Mutating a minibinder against an AbiEi antitoxin domain protein

The binder covers a mixed surface of loops, helices and strands on its target, a bacterial AbiEi antitoxin C-terminal domain-containing protein. Nonpolar side chains lie there alongside polar groups and exposed backbone.

Target sequence: MKSIILSSFDSLPYFTMEAVKQLLGVESVAAGTIQTALYRWMKAGQIIQLKKGVYMTRRFFEQHRAIVDFAPMVSAILIPQSYLSLEYILQRNGILTEMTYPVTAVTLKQTRVFENTLGTFAYRNIKADLYRGFLFSEYMGIPIAQATVAKALFDFLYFRPWKSSRRLAGYDLAEDLRLNLDDFSENDQVEFESFVEISKSKKMEQILKALRKTVWQP

Starting binder, a minibinder of 67 residues in three helices: MSEEERREREEIREEFEEIYEELMKRGDYDKARTVQAFRLIAEYAPEVSPEKLRAIIRAYREYLERN

Predicted structure:
């Protein structure tokens, strides 16, 4: 029998229900049979549903889960028009020290959260002018976009609620948010400032002034 | 896998990349994800024959021509 079997997918980072349907449609297999097989594989724990219609085999997951690029790769699979940013990048770079943050990203698509066997993946929509400040890498043929530390800090502060400009004037933002900026270089500061300029945001200008008066004093 | 089959699979992978880029340009992100999955199948799943993969390429090329 030359039909596609589950083990054919153990070397792939993911597969889709639609890809299986199209492959088996070439062999004239009914779509309902495909849905039943996927359901049975999920119920038996042989595949993990990442999102509706997108799956990973348990074997691939178990073989790759400890690799540092694994969660970033899954984030890119869930929403390709996204880059890792926010708490996730800040934590990986020692700017935030808490260990409970989800995988966090920024996207041109709608804000949403995915919860699956692999964990929580949270995406925040940003306007096109600010969809920048990330670099590409690759894992298993999947392009992965990740913010620079400067852009991750910008995005983190950009999305936080902001209450009063008077508090900004006398406010040690880094201490209040427990941000470790000791290793934030002059180049990182210049990059952050460029995003503030692009944003045209009075809030972000006030945040920059607060940082210059506390942690980024000359 | 023969050297000829490896070369054929590389050609198939490149065609899926071209189709992927066009679908992304059009904003058809669900089809683009599925086409990326086929590129990965071509690269990592030798059990799926080149003939099946080429049939799928033809279907996507026809879709792109109509739309």
């Amino acid at each position: 029998m030359k039909s596609i079997i589950l083990s054919s997918f153990d070397s792939l980072p993911y597969f889709t229900m639609e890809a299986v349907k199209q492959l088996l449609g070439v062999e004239s297999v009914a779509a309902g049979t495909i849905q039943t097989a996927l359901y049975r594989w999920m119920k038996a724990g042989q595949i993990i549903q990442l999102k509706k219609g997108v799956y990973m085999t348990r074997r691939f997951f178990e073989q790759h889960r400890a690799i540092v690029d694994f969660a970033p790769m899954v984030s890119a699979i869930l929403i390709p028009q996204s880059y890792l940013s926010l708490e996730y990048i800040l934590q990986r770079n020692g700017i935030l020290t808490e260990m409970t943050y989800p995988v966090t990203a920024v996207t041109l698509k709608q804000t949403r959260v995915f919860e699956n066997t692999l964990g929580t993946f949270a995406y925040r929509n940003i306007k096109a002018d600010l969809y920048r400040g990330f670099l590409f890498s690759e894992y298993m043929g999947i392009p992965i976009a990740q913010a620079t530390v400067a852009k991750a800090l910008f995005d983190f502060l950009y999305f936080r609620p902001w209450k009063s400009s008077r508090r900004l004037a006398g406010y040690d933002l880094a201490e209040d948010l427990r941000l470790n900026l000791d290793d934030f270089s002059e180049n990182d500061q210049v990059e952050f400032e460029s995003f503030v300029e692009i944003s045209k945001s009075k809030k972000m200008e006030q945040i920059l002034k607060a940082l210059r008066k506390t942690v980024w004093q000359p | 896998m023969s050297e000829e089959e490896r070369r054929e699979r590389e050609e198939i992978r490149e065609e899926f990349e071209e189709i992927y880029e066009e679908l992304m340009k059009r904003g058809d992100y669900d089809k683009a994800r599925t086409v990326q999955a086929f590129r990965l199948i071509a690269e990592y799943a030798p059990e799926v024959s080149p003939e099946k993969l080429r049939a799928i390429i033809r279907a996507y090329r026809e879709y792109l021509e109509r739309n």

At the start, binder helix 2 lies across the target loop from S11 to T16, reaching the neighbouring helix at A19 and the loops around Q81 and G141. Binder helix 3 meets target Q22, L23, V26 and E27. All structures and changes in binding here come from computation, not measurement. Each mutant is built from the current lead, the best design so far, and compared with it. Mutations always refer to the binder.

1. Would L40A, in helix 2, be a gain or a loss for binding? Result: A large predicted loss. Leucine rests against target P13, Y14 and I142, whereas alanine only grazes target L12 and P13. A methyl group is probably too short to cover this nonpolar patch. The starting design remains the current lead.

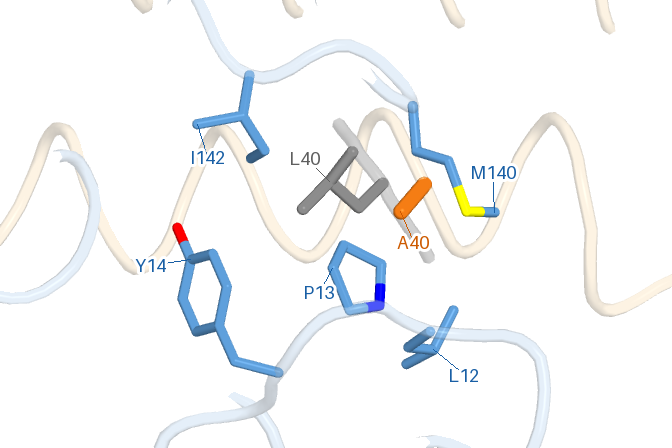
Binder mutation L40A beside target P13, Y14 and I142, with the old side chain gray, the new one orange and target residues blue. The close-ups each come from a single predicted structure, whose polar contacts are dashed; the discussion ignores those that don't recur across predictions.

2. How would I41Y, in helix 2, change the interaction with the target? Result: It is predicted to weaken it greatly. Tyrosine keeps isoleucine's contacts with target F9 and L12 and adds L23, but binder T34 loses its hydrogen bond to target T16, and binder Y44 its packing against target S11. The bulky ring may disturb the seating of the helix. Isoleucine stays.

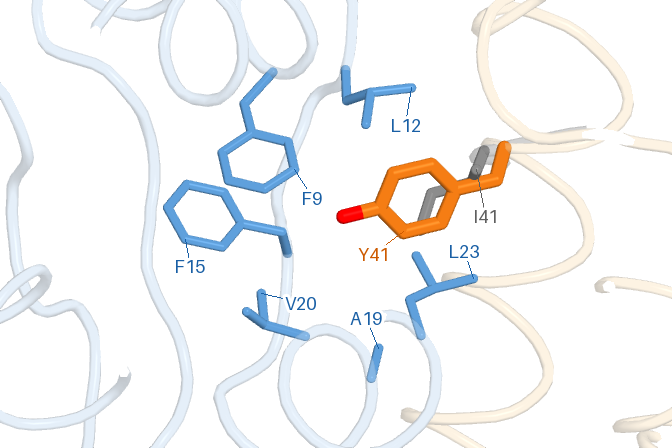
I41Y among target F9, L12, F15 and L23.

3. What is the binding consequence of M24R in helix 1 with A55Y and Y60P in helix 3? Result: Reduced binding is predicted. Arginine gives up methionine's faint contact with target Q81, while tyrosine at 55 touches target V26 as alanine does. Proline at 60 loses the packing and hydrogen bond with target Q22 and may also distort its helix. No single mutation can be blamed, and none is kept.

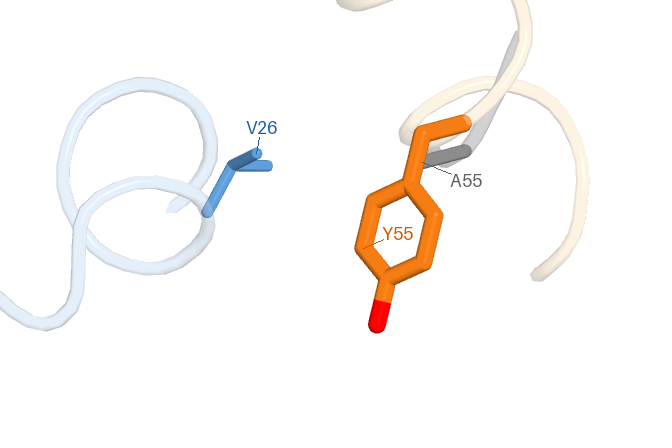
A55Y next to target V26.

4. Does R39E, in helix 2, make the binder bind better? Result: No, it is predicted to bind far worse. Arginine donates a hydrogen bond to the backbone of target G141. Glutamate finds no lasting partner, and binder A37 also loses contact with target Y14. A likely reason is that a shorter, negative side chain cannot donate to a backbone carbonyl. Arginine stays.

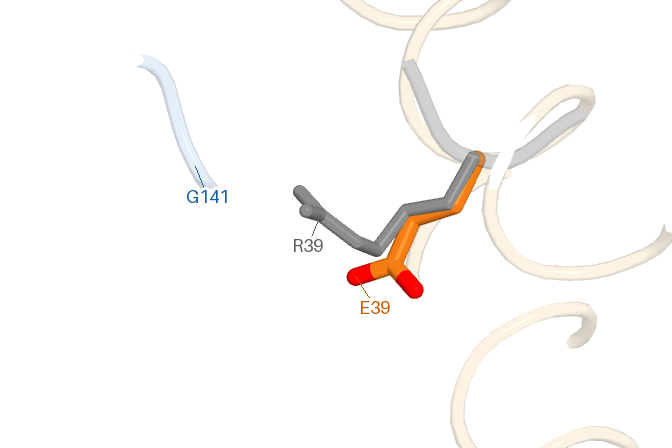
R39E next to target G141.

5. Would A37P, in helix 2, be a gain or a loss? Result: A large predicted loss. Alanine sits against target Y14, but the proline mutant cannot be placed reliably on the target, so there are no new contacts to compare. Proline lacks the backbone hydrogen a helix relies on and plausibly disrupts the main binding helix. It is dropped.

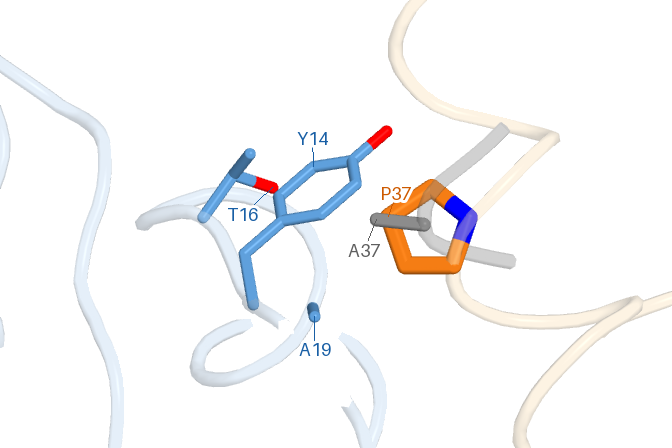
A37P with target Y14, T16 and A19.

6. How would F38Y, in helix 2, change the interaction? Result: It is expected to weaken it sharply. Phenylalanine lies against target A19, Q22 and L23. Tyrosine retains A19 and L23 and hydrogen-bonds to Q22, but the bonds from binder Y60 to target Q22 and from binder T34 to target T16 disappear. The added hydroxyl may compete for Q22 and shift the helix. Phenylalanine stays.

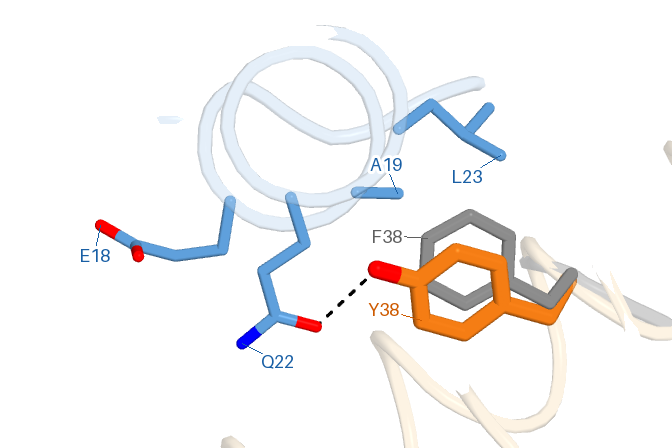
F38Y beside target E18, A19, Q22 and L23.

7. What does A37T, in helix 2, mean for binding? Result: Enhanced binding is predicted. In place of alanine's contact with target Y14, threonine nestles against target F15 and A19 and hydrogen-bonds to the backbone of T16. Its methyl and hydroxyl seem to suit a spot where nonpolar surface adjoins exposed backbone. Elsewhere, binder Y29 gains contacts with target P80 and Q81, while some packing on target F9, T16 and L23 is lost. This mutant becomes the current lead.

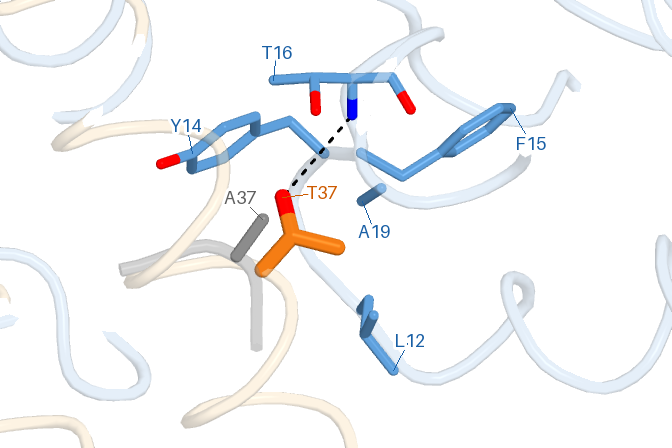
A37T among target Y14, F15, T16 and A19.

8. Would Y29W in helix 2, with A59Q and Y60I in helix 3, be a gain or a loss? Result: Neither one, by prediction. Tryptophan keeps tyrosine's packing with target Q81 and K109, but not the P80 contact or the hydrogen bond to Q81. Position 59 has no steady partner before or after, and isoleucine only brushes target Q22, where tyrosine packs. These outlying contacts appear to tolerate change. The current lead stands.

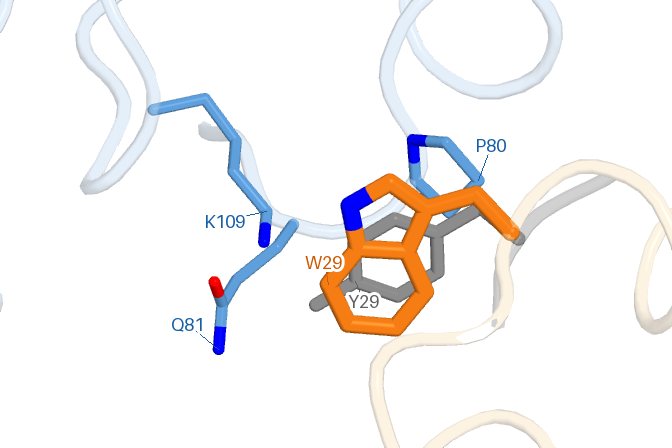
Y29W beside target P80, Q81 and K109.

9. How would Y44Q, in helix 2, change the interaction? Result: It likely wouldn't change predicted binding. The ring's packing with target S11, L12 and M140 goes, while the backbone hydrogen bond to S11 survives. The ring may be dispensable, or new contacts, from binder I41 to target F9 and binder Y60 to target Q22, may compensate. Tyrosine stays.

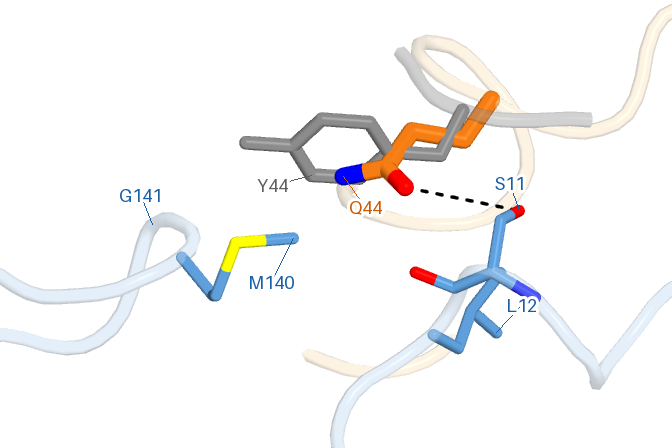
Y44Q near target S11, L12 and M140.

10. Do Y29L in helix 2, E47D in the following loop and Y60R in helix 3 improve binding? Result: No, predicted binding stays about the same. Aspartate preserves glutamate's packing and hydrogen bond with target S8. Leucine and arginine reduce the tyrosines' contacts to light touches, at target Q81 and K109 and at target Q22 respectively. This again suggests that neither tyrosine is essential. None of the mutations is kept.

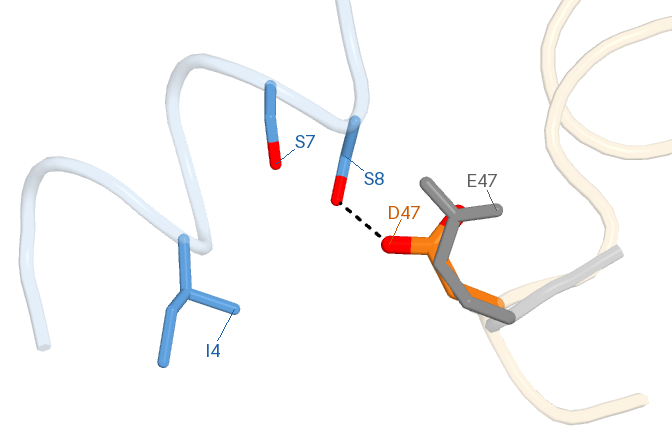
E47D near target I4, S7 and S8.

11. What is the binding consequence of E17Q in helix 1 with R33Q and L40Y in helix 2? Result: Enhanced binding is predicted. Arginine at 33 holds a positive charge close to target K51. Neutral glutamine hydrogen-bonds to that lysine instead, keeping contact with target Y14 and the I77 backbone, though not L78. Tyrosine at 40 still covers target P13 and Y14, trades I142 for L12, and hydrogen-bonds to the M140 backbone. Position 17 makes no steady contact in either form. Relieved repulsion and the added backbone bond are both plausible causes, but their effects cannot be separated. All three mutations pass into the current lead.

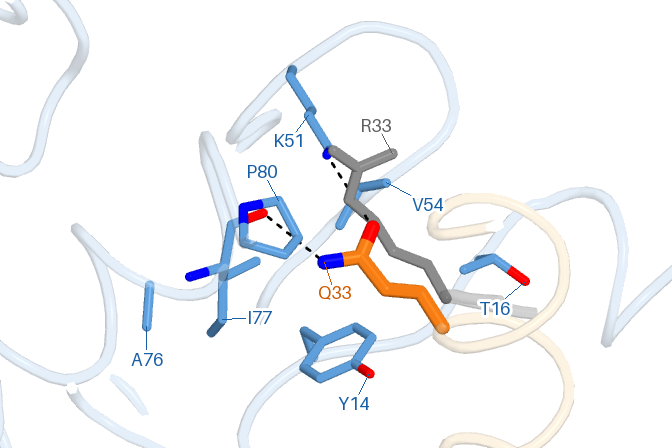
R33Q among target Y14, K51 and I77.

12. Would M24A in helix 1, with Q33E and T37N in helix 2, be a gain or a loss? Result: A large predicted loss. Glutamate forms a salt bridge with target K51 but lacks glutamine's hydrogen bond to the I77 backbone. Asparagine keeps threonine's partners and adds target Y14, while alanine drops methionine's faint contacts with target P80 and P143. Binder Q36 loses its hydrogen bond to target Y14, and binder Y29 its packing with target P80 and Q81. The new contacts may come at their neighbours' expense, though the responsible mutation is unknown. The current lead stands.

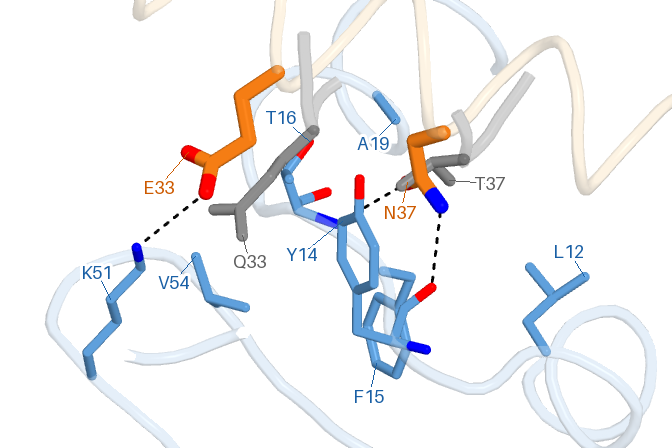
T37N and Q33E with target Y14, F15, T16, A19 and K51.

13. How would Y60W, in helix 3, change the interaction? Result: It is expected to leave it much the same. Tryptophan, like tyrosine, lies against target Q22 and hydrogen-bonds to it, so the larger ring apparently adds little. Tyrosine stays.

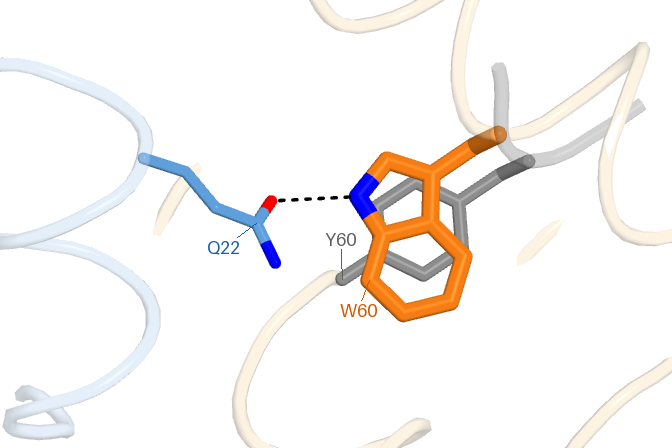
Y60W next to target Q22.

14. Does Y29V, in helix 2, make the binder bind better? Result: No, computed binding stays about the same. Valine keeps the contact with target P80 and gives up Q81, while new contacts appear elsewhere, including with target M1 and K2. An aromatic ring seems unnecessary at this position. The current lead is unchanged.

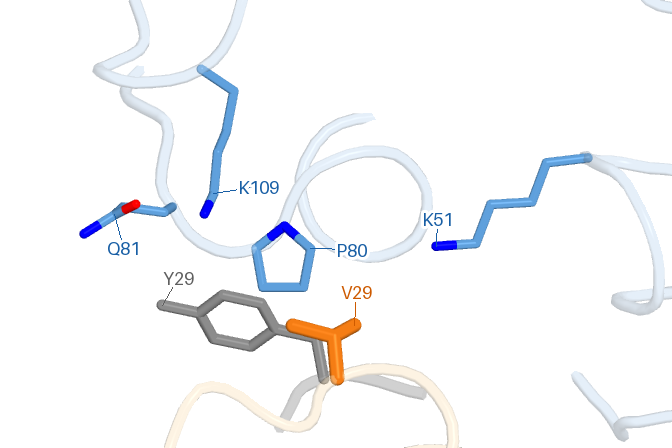
Y29V near target P80, Q81 and K109.

15. What do Y29N, Q36L and Y40R, all in helix 2, mean for binding? Result: Greatly reduced binding is predicted. Asparagine still reaches target P80 and Q81. Leucine cannot make glutamine's hydrogen bonds to target Y14 and the G141 backbone, and only skims Y14 and I142. Arginine keeps tyrosine's contacts with target L12, P13 and M140 but loses Y14. Binder T37 also loses its bond to the target T16 backbone. A looser hold around target Y14 may explain the drop, but no mutation is isolated. None is kept.

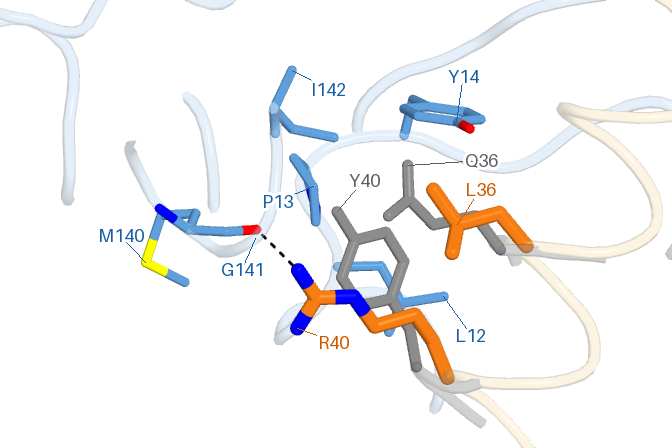
Y40R and Q36L beside target P13, Y14, M140 and G141.

16. Would Y40H, in helix 2, be a gain or a loss? Result: Neither one is predicted. Histidine keeps the packing with target L12 and P13 and the hydrogen bond to the M140 backbone, exchanging Y14 for I142. A smaller ring that can donate a hydrogen bond seems to serve about as well. Tyrosine stays.

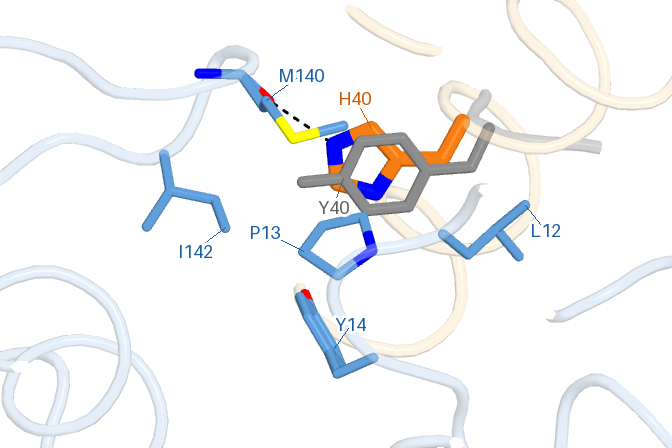
Y40H among target L12, P13, Y14, M140 and I142.

The best design overall is mutant 11, which carries A37T together with E17Q, R33Q and L40Y. It is predicted to bind far better than the starting design, and its interface is modelled with confidence.

Final sequence: MSEEERREREEIREEFQEIYEELMKRGDYDKAQTVQTFRYIAEYAPEVSPEKLRAIIRAYREYLERN

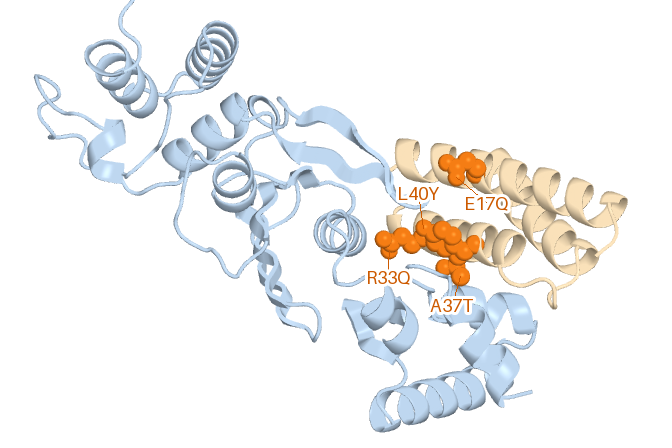
The whole final complex, with the target pale blue, the binder pale orange and the side chains that differ from the start as orange spheres.

What does this target want from a binder? The predictions favor an unbroken helix 2 lying across target L12 to A19 and hydrogen-bonding to exposed backbone. At binder position 37 they favor threonine, the only mutation that improves predicted binding when made alone. At 40 they favor a sizeable side chain, with tyrosine and histidine both reaching the target M140 backbone. Glutamine at 33, facing target K51, and at 36, facing target Y14 and G141, also appears suitable, although that evidence comes from combined mutations. Binder F38, R39 and I41 each fare far better than the one replacement tried, even though R39 and I41 show no steady target contact in the final model. Positions 29, 44, 47 and 60 are more forgiving.

The predictions disfavor proline at 37, alanine at 40, glutamate at 39 and tyrosine at 38 or 41. They also disfavor the combinations that put proline in helix 3 or cost binder Q36 its hydrogen bond to target Y14. An added hydrogen bond or salt bridge is no guarantee of better predicted binding, particularly when nearby hydrogen bonds are lost in exchange.